The target is adenylate kinase: MRLILLGVPGAGKGEQATRLSGKFSIPHVSTGELLRREMEEGTEVGRRISEFVNKGELVSDAVTQAILENRLREADCAAGFILDGFPRNLNQADFLQAALERMSAPVDVVLNIEVPDGTVIDRLAMRNRLDDAPETIRHRLKVYRKVTAPLVDYYDRAGILKRIDGDGTPEEVTQRILTCLARKA

The starting design is a 70-residue minibinder: QSIAELFADILEGMQNAFYKEVFGKLLSKLREATKNGDKRKASMYIDMVAELLLEYMAVMGGIYQEELNQ

Co-folded model of the target and the binder:
Amino acid sequence: MRLILLGVPGAGKGEQATRLSGKFSIPHVSTGELLRREMEEGTEVGRRISEFVNKGELVSDAVTQAILENRLREADCAAGFILDGFPRNLNQADFLQAALERMSAPVDVVLNIEVPDGTVIDRLAMRNRLDDAPETIRHRLKVYRKVTAPLVDYYDRAGILKRIDGDGTPEEVTQRILTCLARKA
Amino acid sequence: QSIAELFADILEGMQNAFYKEVFGKLLSKLREATKNGDKRKASMYIDMVAELLLEYMAVMGGIYQEELNQ
Repeated sequence: MRLILLGVPGAGKGEQATRLSGKFSIPHVSTGELLRREMEEGTEVGRRISEFVNKGELVSDAVTQAILENRLREADCAAGFILDGFPRNLNQADFLQAALERMSAPVDVVLNIEVPDGTVIDRLAMRNRLDDAPETIRHRLKVYRKVTAPLVDYYDRAGILKRIDGDGTPEEVTQRILTCLARKA
Repeated sequence: QSIAELFADILEGMQNAFYKEVFGKLLSKLREATKNGDKRKASMYIDMVAELLLEYMAVMGGIYQEELNQ
């Protein structure tokens, strides 16, 4: 089983990925964690990202794509995975589709975890660890939704998008996901 | 080179004022947590910076030009 999780920051993607990973015995593949690992290990990836950002170049997608493809080719991903944090734009979605076709490993379902902006802002404000002003959070949500709207449409047109109400306890959201996946033909 | 030093180098080169400010705040918190020996908080801030960096790069690589012009 090969799943993609979509959702704004604060939607609960990581929590749900962890829960689903345990239920289906498939790895949670987090691009944030992969990037962190590369940077902590001092690999070429961290240097390339710094170089691209410092020069104002728009070529960061190739670096992220290479890290992800290498991870998905590892043996523990052969039976499936839960992908979190990728794709984040259409270029990345096209890359992922092509890479998985080469691996004969197409995505089965894309879960779009939907949470109202007010709920996200409340969650982030209550954690007290985010020092972003509510206006800063709203701006990031606006940018995220604008960038991901074409991505949601891309997977909806491919016939593999499922919308999940992410408003509720983690257990309630997990049950909605499991019910959704059980209805697959 | 520590991950905080790498993040500082990346921040210095950022051209987008909004993301530069958000990164700066997170980096400051990472440095504070590291100085205090709070490994759990430091790990959390590293994760948050990594996620924000992926967001920034995706915006730069996607329809970022339209968003910057607004």

The binder's first helix lies along target Met39, Ser50 and Val53, while its second reaches target Asp131 and His139. Its third crosses a nonpolar patch around target Leu35 and Ile49, flanked by the target's Arg36, Arg88 and Arg140. All structures and binding effects here are computed, not measured, and may be mistaken. Each step changes binder residues in the parent, the best design so far.

## Step 1: Position 14

What does Met14Ile do in the loop after the first helix? Predicted binding is about the same, so the parent stays. Both side chains only graze target Val53, leaving little interface for the new shape to affect.

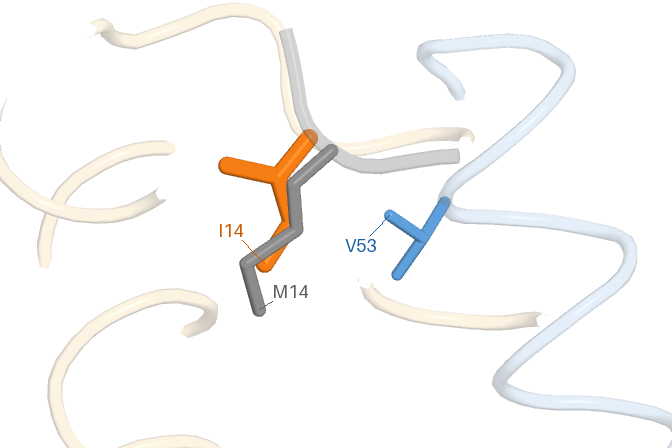
Met14Ile beside target Val53, with the old side chain gray, the new one orange and the target blue. Dashes in these pictures mark polar contacts in a single prediction; the description keeps to bonds found in a majority of the models.

## Step 2: Position 44

Does the larger side chain of Met44Trp matter in the third helix? The variant ties with the parent in silico and is set aside. Tryptophan rests against target Arg129, which methionine hardly reaches, but binder Asp47 stops packing against target Arg36.

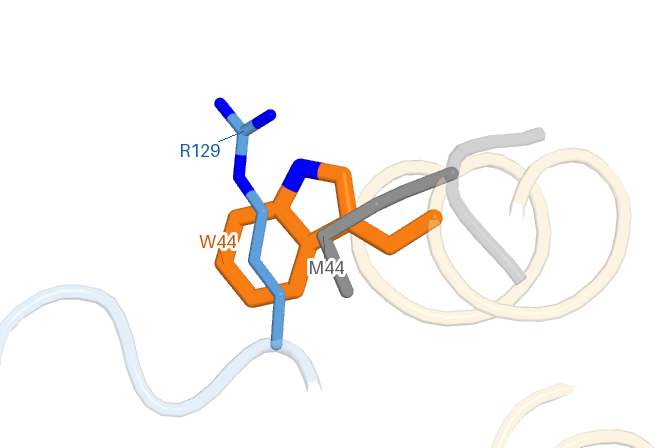
Met44Trp beside target Arg129.

## Step 3: Position 6

What happens when Leu6Arg puts a charge on the first helix? The result is a large predicted gain, and this becomes the parent. Leucine lies against target Met39 and Gly46. Arginine packs against target Met39 and Gly42 and hydrogen-bonds to the backbone of Met39 and Glu40. Its long stem plausibly preserves nonpolar contact while its tip reaches carbonyls near the end of a target helix. Binder Ile10 and Met14 also gain packing.

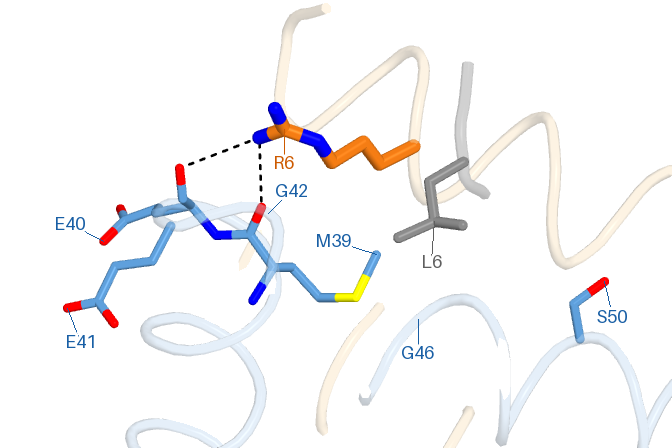
Leu6Arg with target Met39, Glu40, Gly42 and Gly46.

## Step 4: Positions 18, 50 and 54

How does Phe18Tyr/Ala50Leu/Leu54Ile fare? It greatly underperforms in silico and is dropped. Phenylalanine meets target Thr136, His139 and Arg140, whereas tyrosine keeps only His139. Binder Leu50 trades target Gly32 for Arg36, Ile54 keeps leucine's partners, and the first helix loses some contacts. The reduced aromatic packing may matter, but no single change can be blamed.

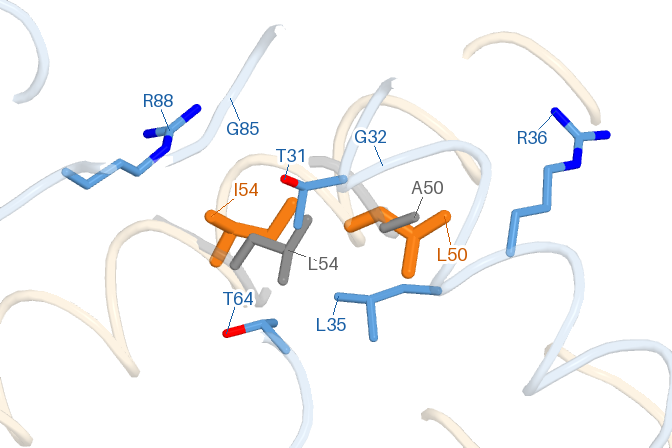
Leu54Ile and Ala50Leu with target Thr31, Leu35, Arg36 and Arg88.

## Step 5: Positions 18 and 61

And Phe18His/Gly61Leu? The pair is predicted to impair binding severely, so the parent stays. No reliable placement emerges for the variant, leaving its contacts unknown. Histidine may be too polar to replace phenylalanine's packing, or leucine may crowd target Phe52 and Leu58, which glycine just brushes.

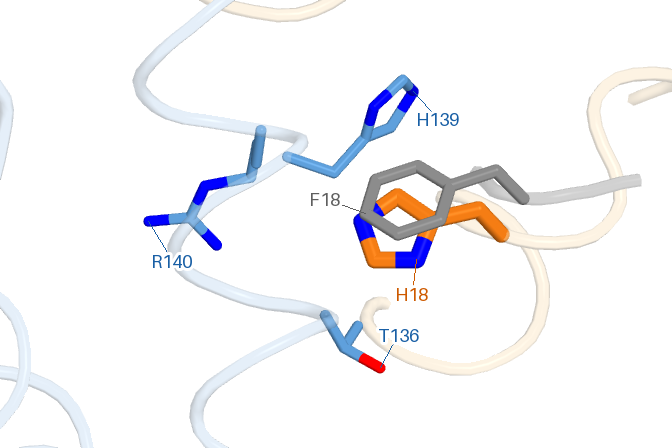
Phe18His with target Thr136, His139 and Arg140.

## Step 6: Positions 10, 50 and 67

What comes of Ile10Val/Ala50Val/Glu67Arg? It outperforms the parent in silico and replaces it. Binder Val10 gives up target Met39 and Gly46, keeps Ile49 and Ser50, and adds a backbone hydrogen bond to Asn54. Binder Val50 extends alanine's contact with target Gly32 and Leu35 to Arg36. At position 67, glutamate has no steady partner in the parent, while arginine forms a salt bridge with target Glu57. Closer fit and complementary charge could both contribute.

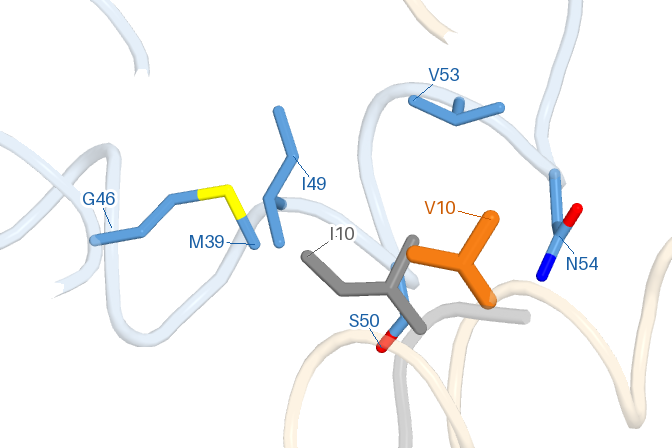
Ile10Val with target Met39, Ile49, Ser50 and Asn54.

## Step 7: Positions 50 and 52

How does the complex respond to Val50Trp/Leu52Asp? These changes are predicted to destabilize it greatly and are not kept. Aspartate retains leucine's contact with target Arg140 and adds a salt bridge, but tryptophan leaves target Gly32 and Leu35 to lie against Arg36 and Met39. The binder shifts, and its Ile3 and Arg6 lose contacts, perhaps because the large ring cannot fit where valine sits.

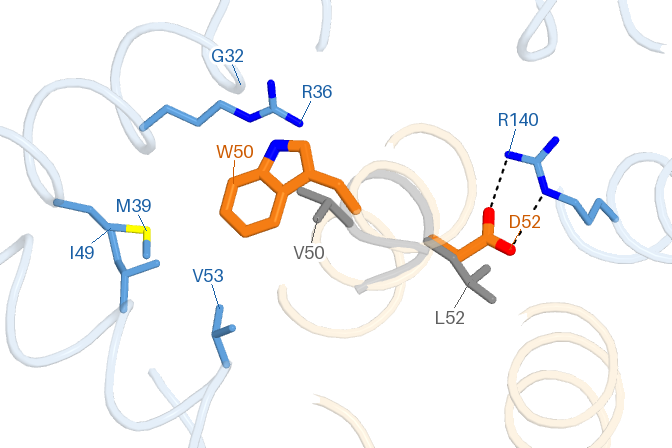
Val50Trp/Leu52Asp with target Arg36, Met39 and Arg140, the old binder overlaid on the new pose.

## Step 8: Positions 25, 58 and 65

Where does Lys25Asp/Ala58Gln/Gln65Met land? It brings a large predicted loss, and the parent stands. Binder Gln58 hydrogen-bonds to the backbone of target Arg88 and touches Val147, but lacks alanine's backbone bond to target Asn89. Binder Asp25 and Met65 have no steady partners, and the Arg67 salt bridge disappears. Crowding at 58 is one possible cause, and repulsion between Asp25 and target Asp131 is another.

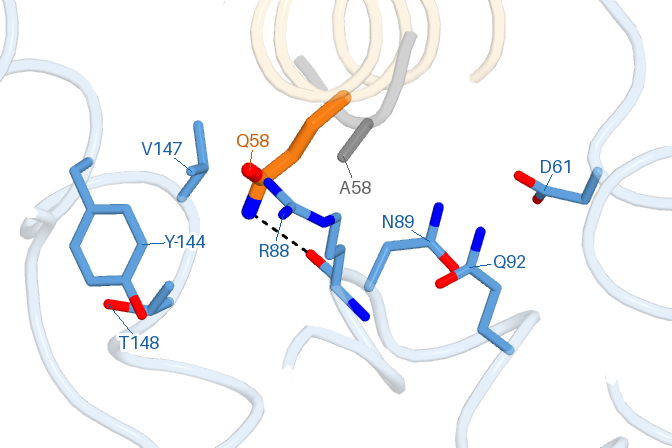
Ala58Gln with target Arg88, Asn89 and Val147.

## Step 9: Positions 7, 28 and 50

Does Phe7Leu/Ser28Ile/Val50Ile shift the balance? Predicted binding holds level, and the changes are left behind. Binder positions 7 and 50 keep their target partners, and position 28 has no steady contact either way. Elsewhere, gains along the first helix may offset lost packing against target Arg47 and Val53.

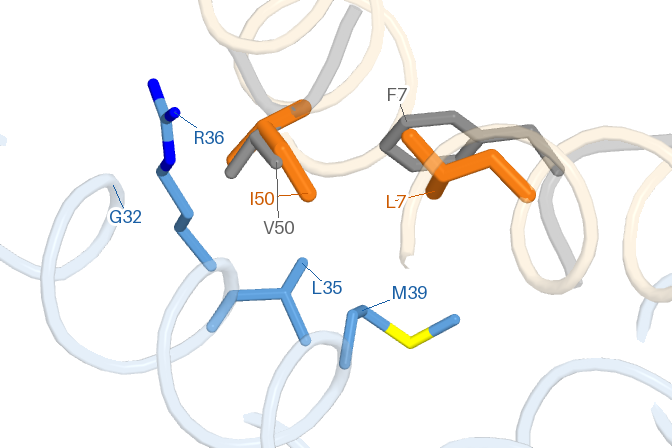
Val50Ile and Phe7Leu with target Gly32, Leu35, Arg36 and Met39.

## Step 10: Positions 13 and 43

What about Gly13Ala/Ser43Asp? There is no clear predicted gain or loss, so the parent remains. Alanine packs against target Val53 and Asn54, where glycine only skims Asn54. Aspartate turns serine's side-chain hydrogen bond with target Arg36 into a salt bridge. However, binder Leu53 and Tyr56 lose their packing against target Val53, possibly cancelling any benefit.

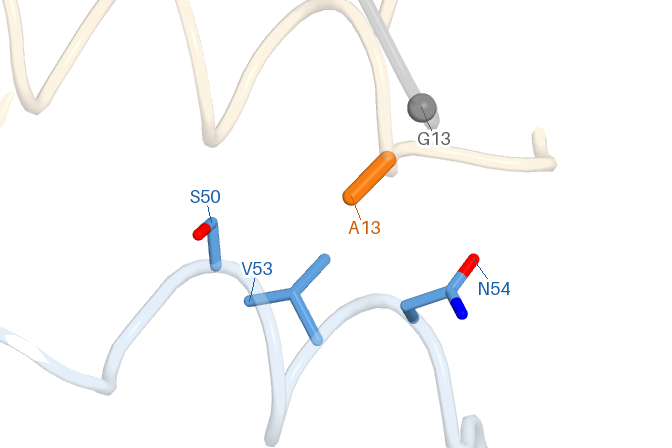
Gly13Ala with target Ser50, Val53 and Asn54.

## Step 11: Position 26

What does an aromatic ring do in the second helix, as in Leu26Phe? It roughly matches the parent in silico and is not adopted. Phenylalanine keeps leucine's contact with target Asp131 and adds Asp132, but these charged residues probably offer a ring little nonpolar surface to bury.

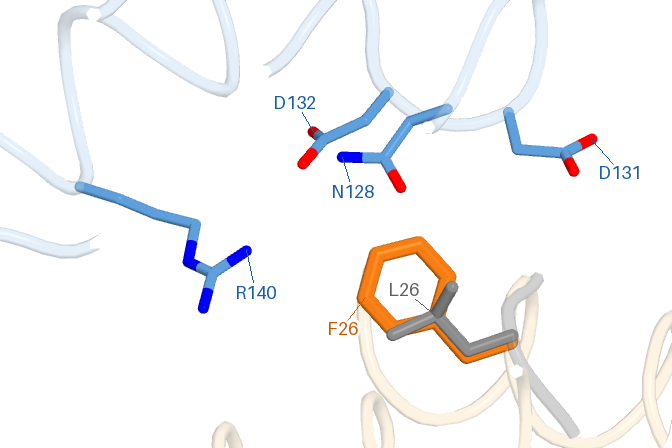
Leu26Phe with target Asp131 and Asp132.

## Step 12: Positions 25, 54 and 64

How does Lys25Tyr/Leu54Gln/Tyr64Asn compare? It is predicted to impair binding sharply and is discarded. Each new residue makes a hydrogen bond: Tyr25 to target Asp131, Gln54 to target Thr31, and Asn64 to the backbone of target Gly56. Yet glutamine brings a polar amide against target Leu35, position 64 loses target Glu57, and binder Arg6 and Val10 lose packing. The new bonds may not repay the cost of taking polar groups out of water.

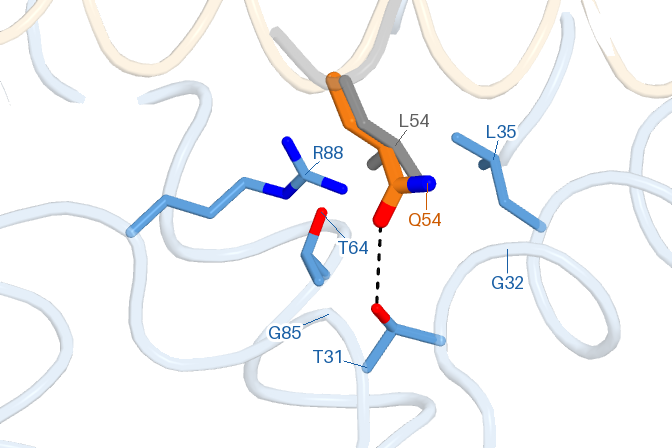
Leu54Gln with target Thr31, Leu35 and Arg88.

## Step 13: Position 51

What follows from Glu51Pro in the third helix? A large predicted loss leaves the parent in place. Glutamate forms a salt bridge with target Arg88, which proline scarcely contacts. Proline also lacks the backbone hydrogen that a helix relies on, so both lost charge and helix strain may contribute.

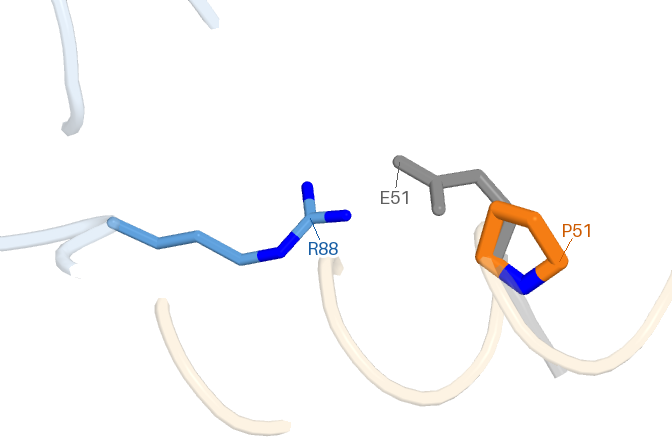
Glu51Pro beside target Arg88.

## Step 14: Positions 3, 5 and 13

Which way does Ile3Val/Glu5Gly/Gly13Glu go? It underperforms by a wide margin in silico and is dropped. The shorter Val3 keeps target Glu40 but loses Met39. Binder Glu13 reaches target Ser50 and Asn54, while binder Val10 loses Ser50. Position 5 has no steady contact before or after, though glycine there could loosen the helix.

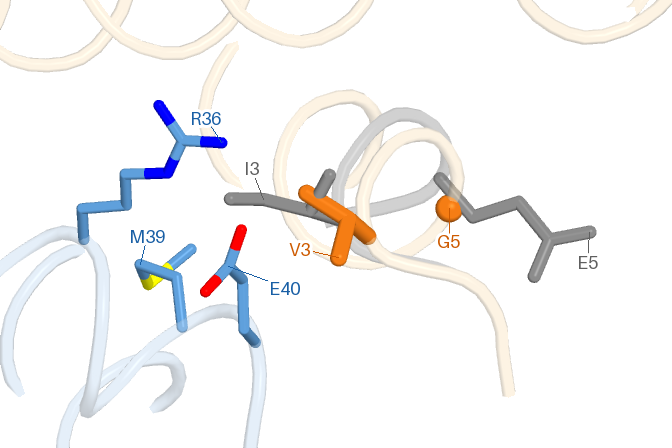
Ile3Val and Glu5Gly with target Arg36, Met39 and Glu40.

## Step 15: Position 53

What is the effect of Leu53Ser alone? It is predicted to destabilize the complex strongly, so leucine stays. In the parent, this third-helix residue sits against target Leu35 and Val53. The variant cannot be placed with confidence, but a small polar serine would probably leave that nonpolar patch poorly covered.

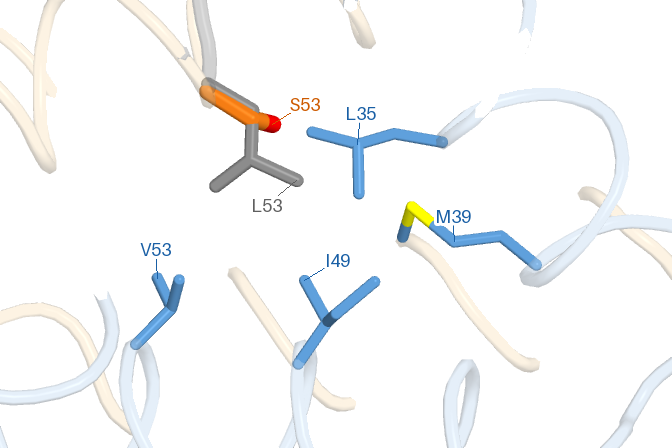
Leu53Ser with target Leu35, Ile49 and Val53.

## Step 16: Positions 22 and 50

How does Val22Asn/Val50Ile turn out? It is predicted to improve binding and becomes the parent. Asparagine, like valine, only grazes target Asp132 and Thr136, and isoleucine keeps target Gly32, Leu35 and Arg36. Binder Arg6 regains its bond to the backbone of target Glu40, while some packing against target Val53 is lost. Step 9 includes Val50Ile and shows similar shifts without a predicted gain, so the contacts do not explain this result.

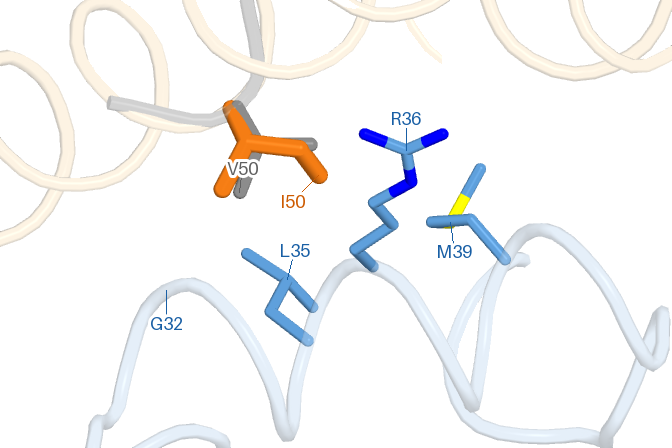
Val50Ile with target Gly32, Leu35, Arg36 and Met39.

## What the predictions favor

The design from step 16 is the best overall: QSIAERFADVLEGMQNAFYKENFGKLLSKLREATKNGDKRKASMYIDMVIELLLEYMAVMGGIYQERLNQ

It carries Leu6Arg/Ile10Val/Val22Asn/Ala50Ile/Glu67Arg, far outperforms the starting design in silico, and has a confidently modelled interface.

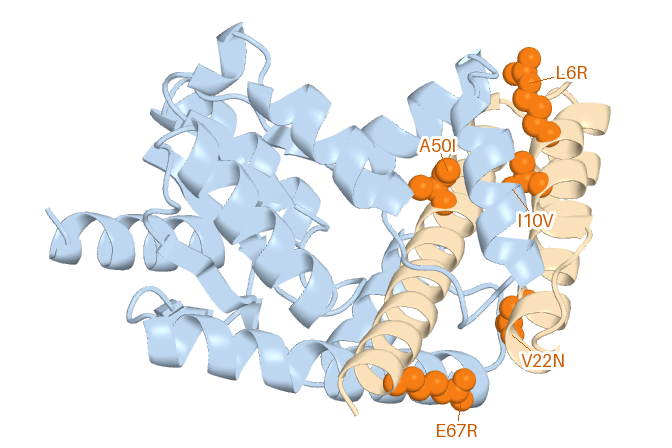
The final complex, with the target pale blue, the binder pale orange and side chains that differ from the start as orange spheres.

The predictions favor a nonpolar center on the binder's third helix, with Leu53 and Leu54 against target Leu35 and a medium, branched valine or isoleucine at 50. Around it they favor complementary charges: binder Glu51 with target Arg88, Asp47 with target Arg36, Glu55 with target Arg140, Lys29 with target Asp131, and Arg67 with target Glu57. Arginine at binder position 6, reaching the target backbone at Met39 and Glu40, gives the clearest predicted gain.

Single changes support Arg6, Glu51 and Leu53 directly, and argue against proline at 51 or serine at 53. Combined changes suggest, less firmly, keeping Phe18, Leu54 and a small Ala58, and avoiding tryptophan at 50. An extra hydrogen bond or salt bridge tends to bring no predicted benefit when it comes at the expense of the packing already in place.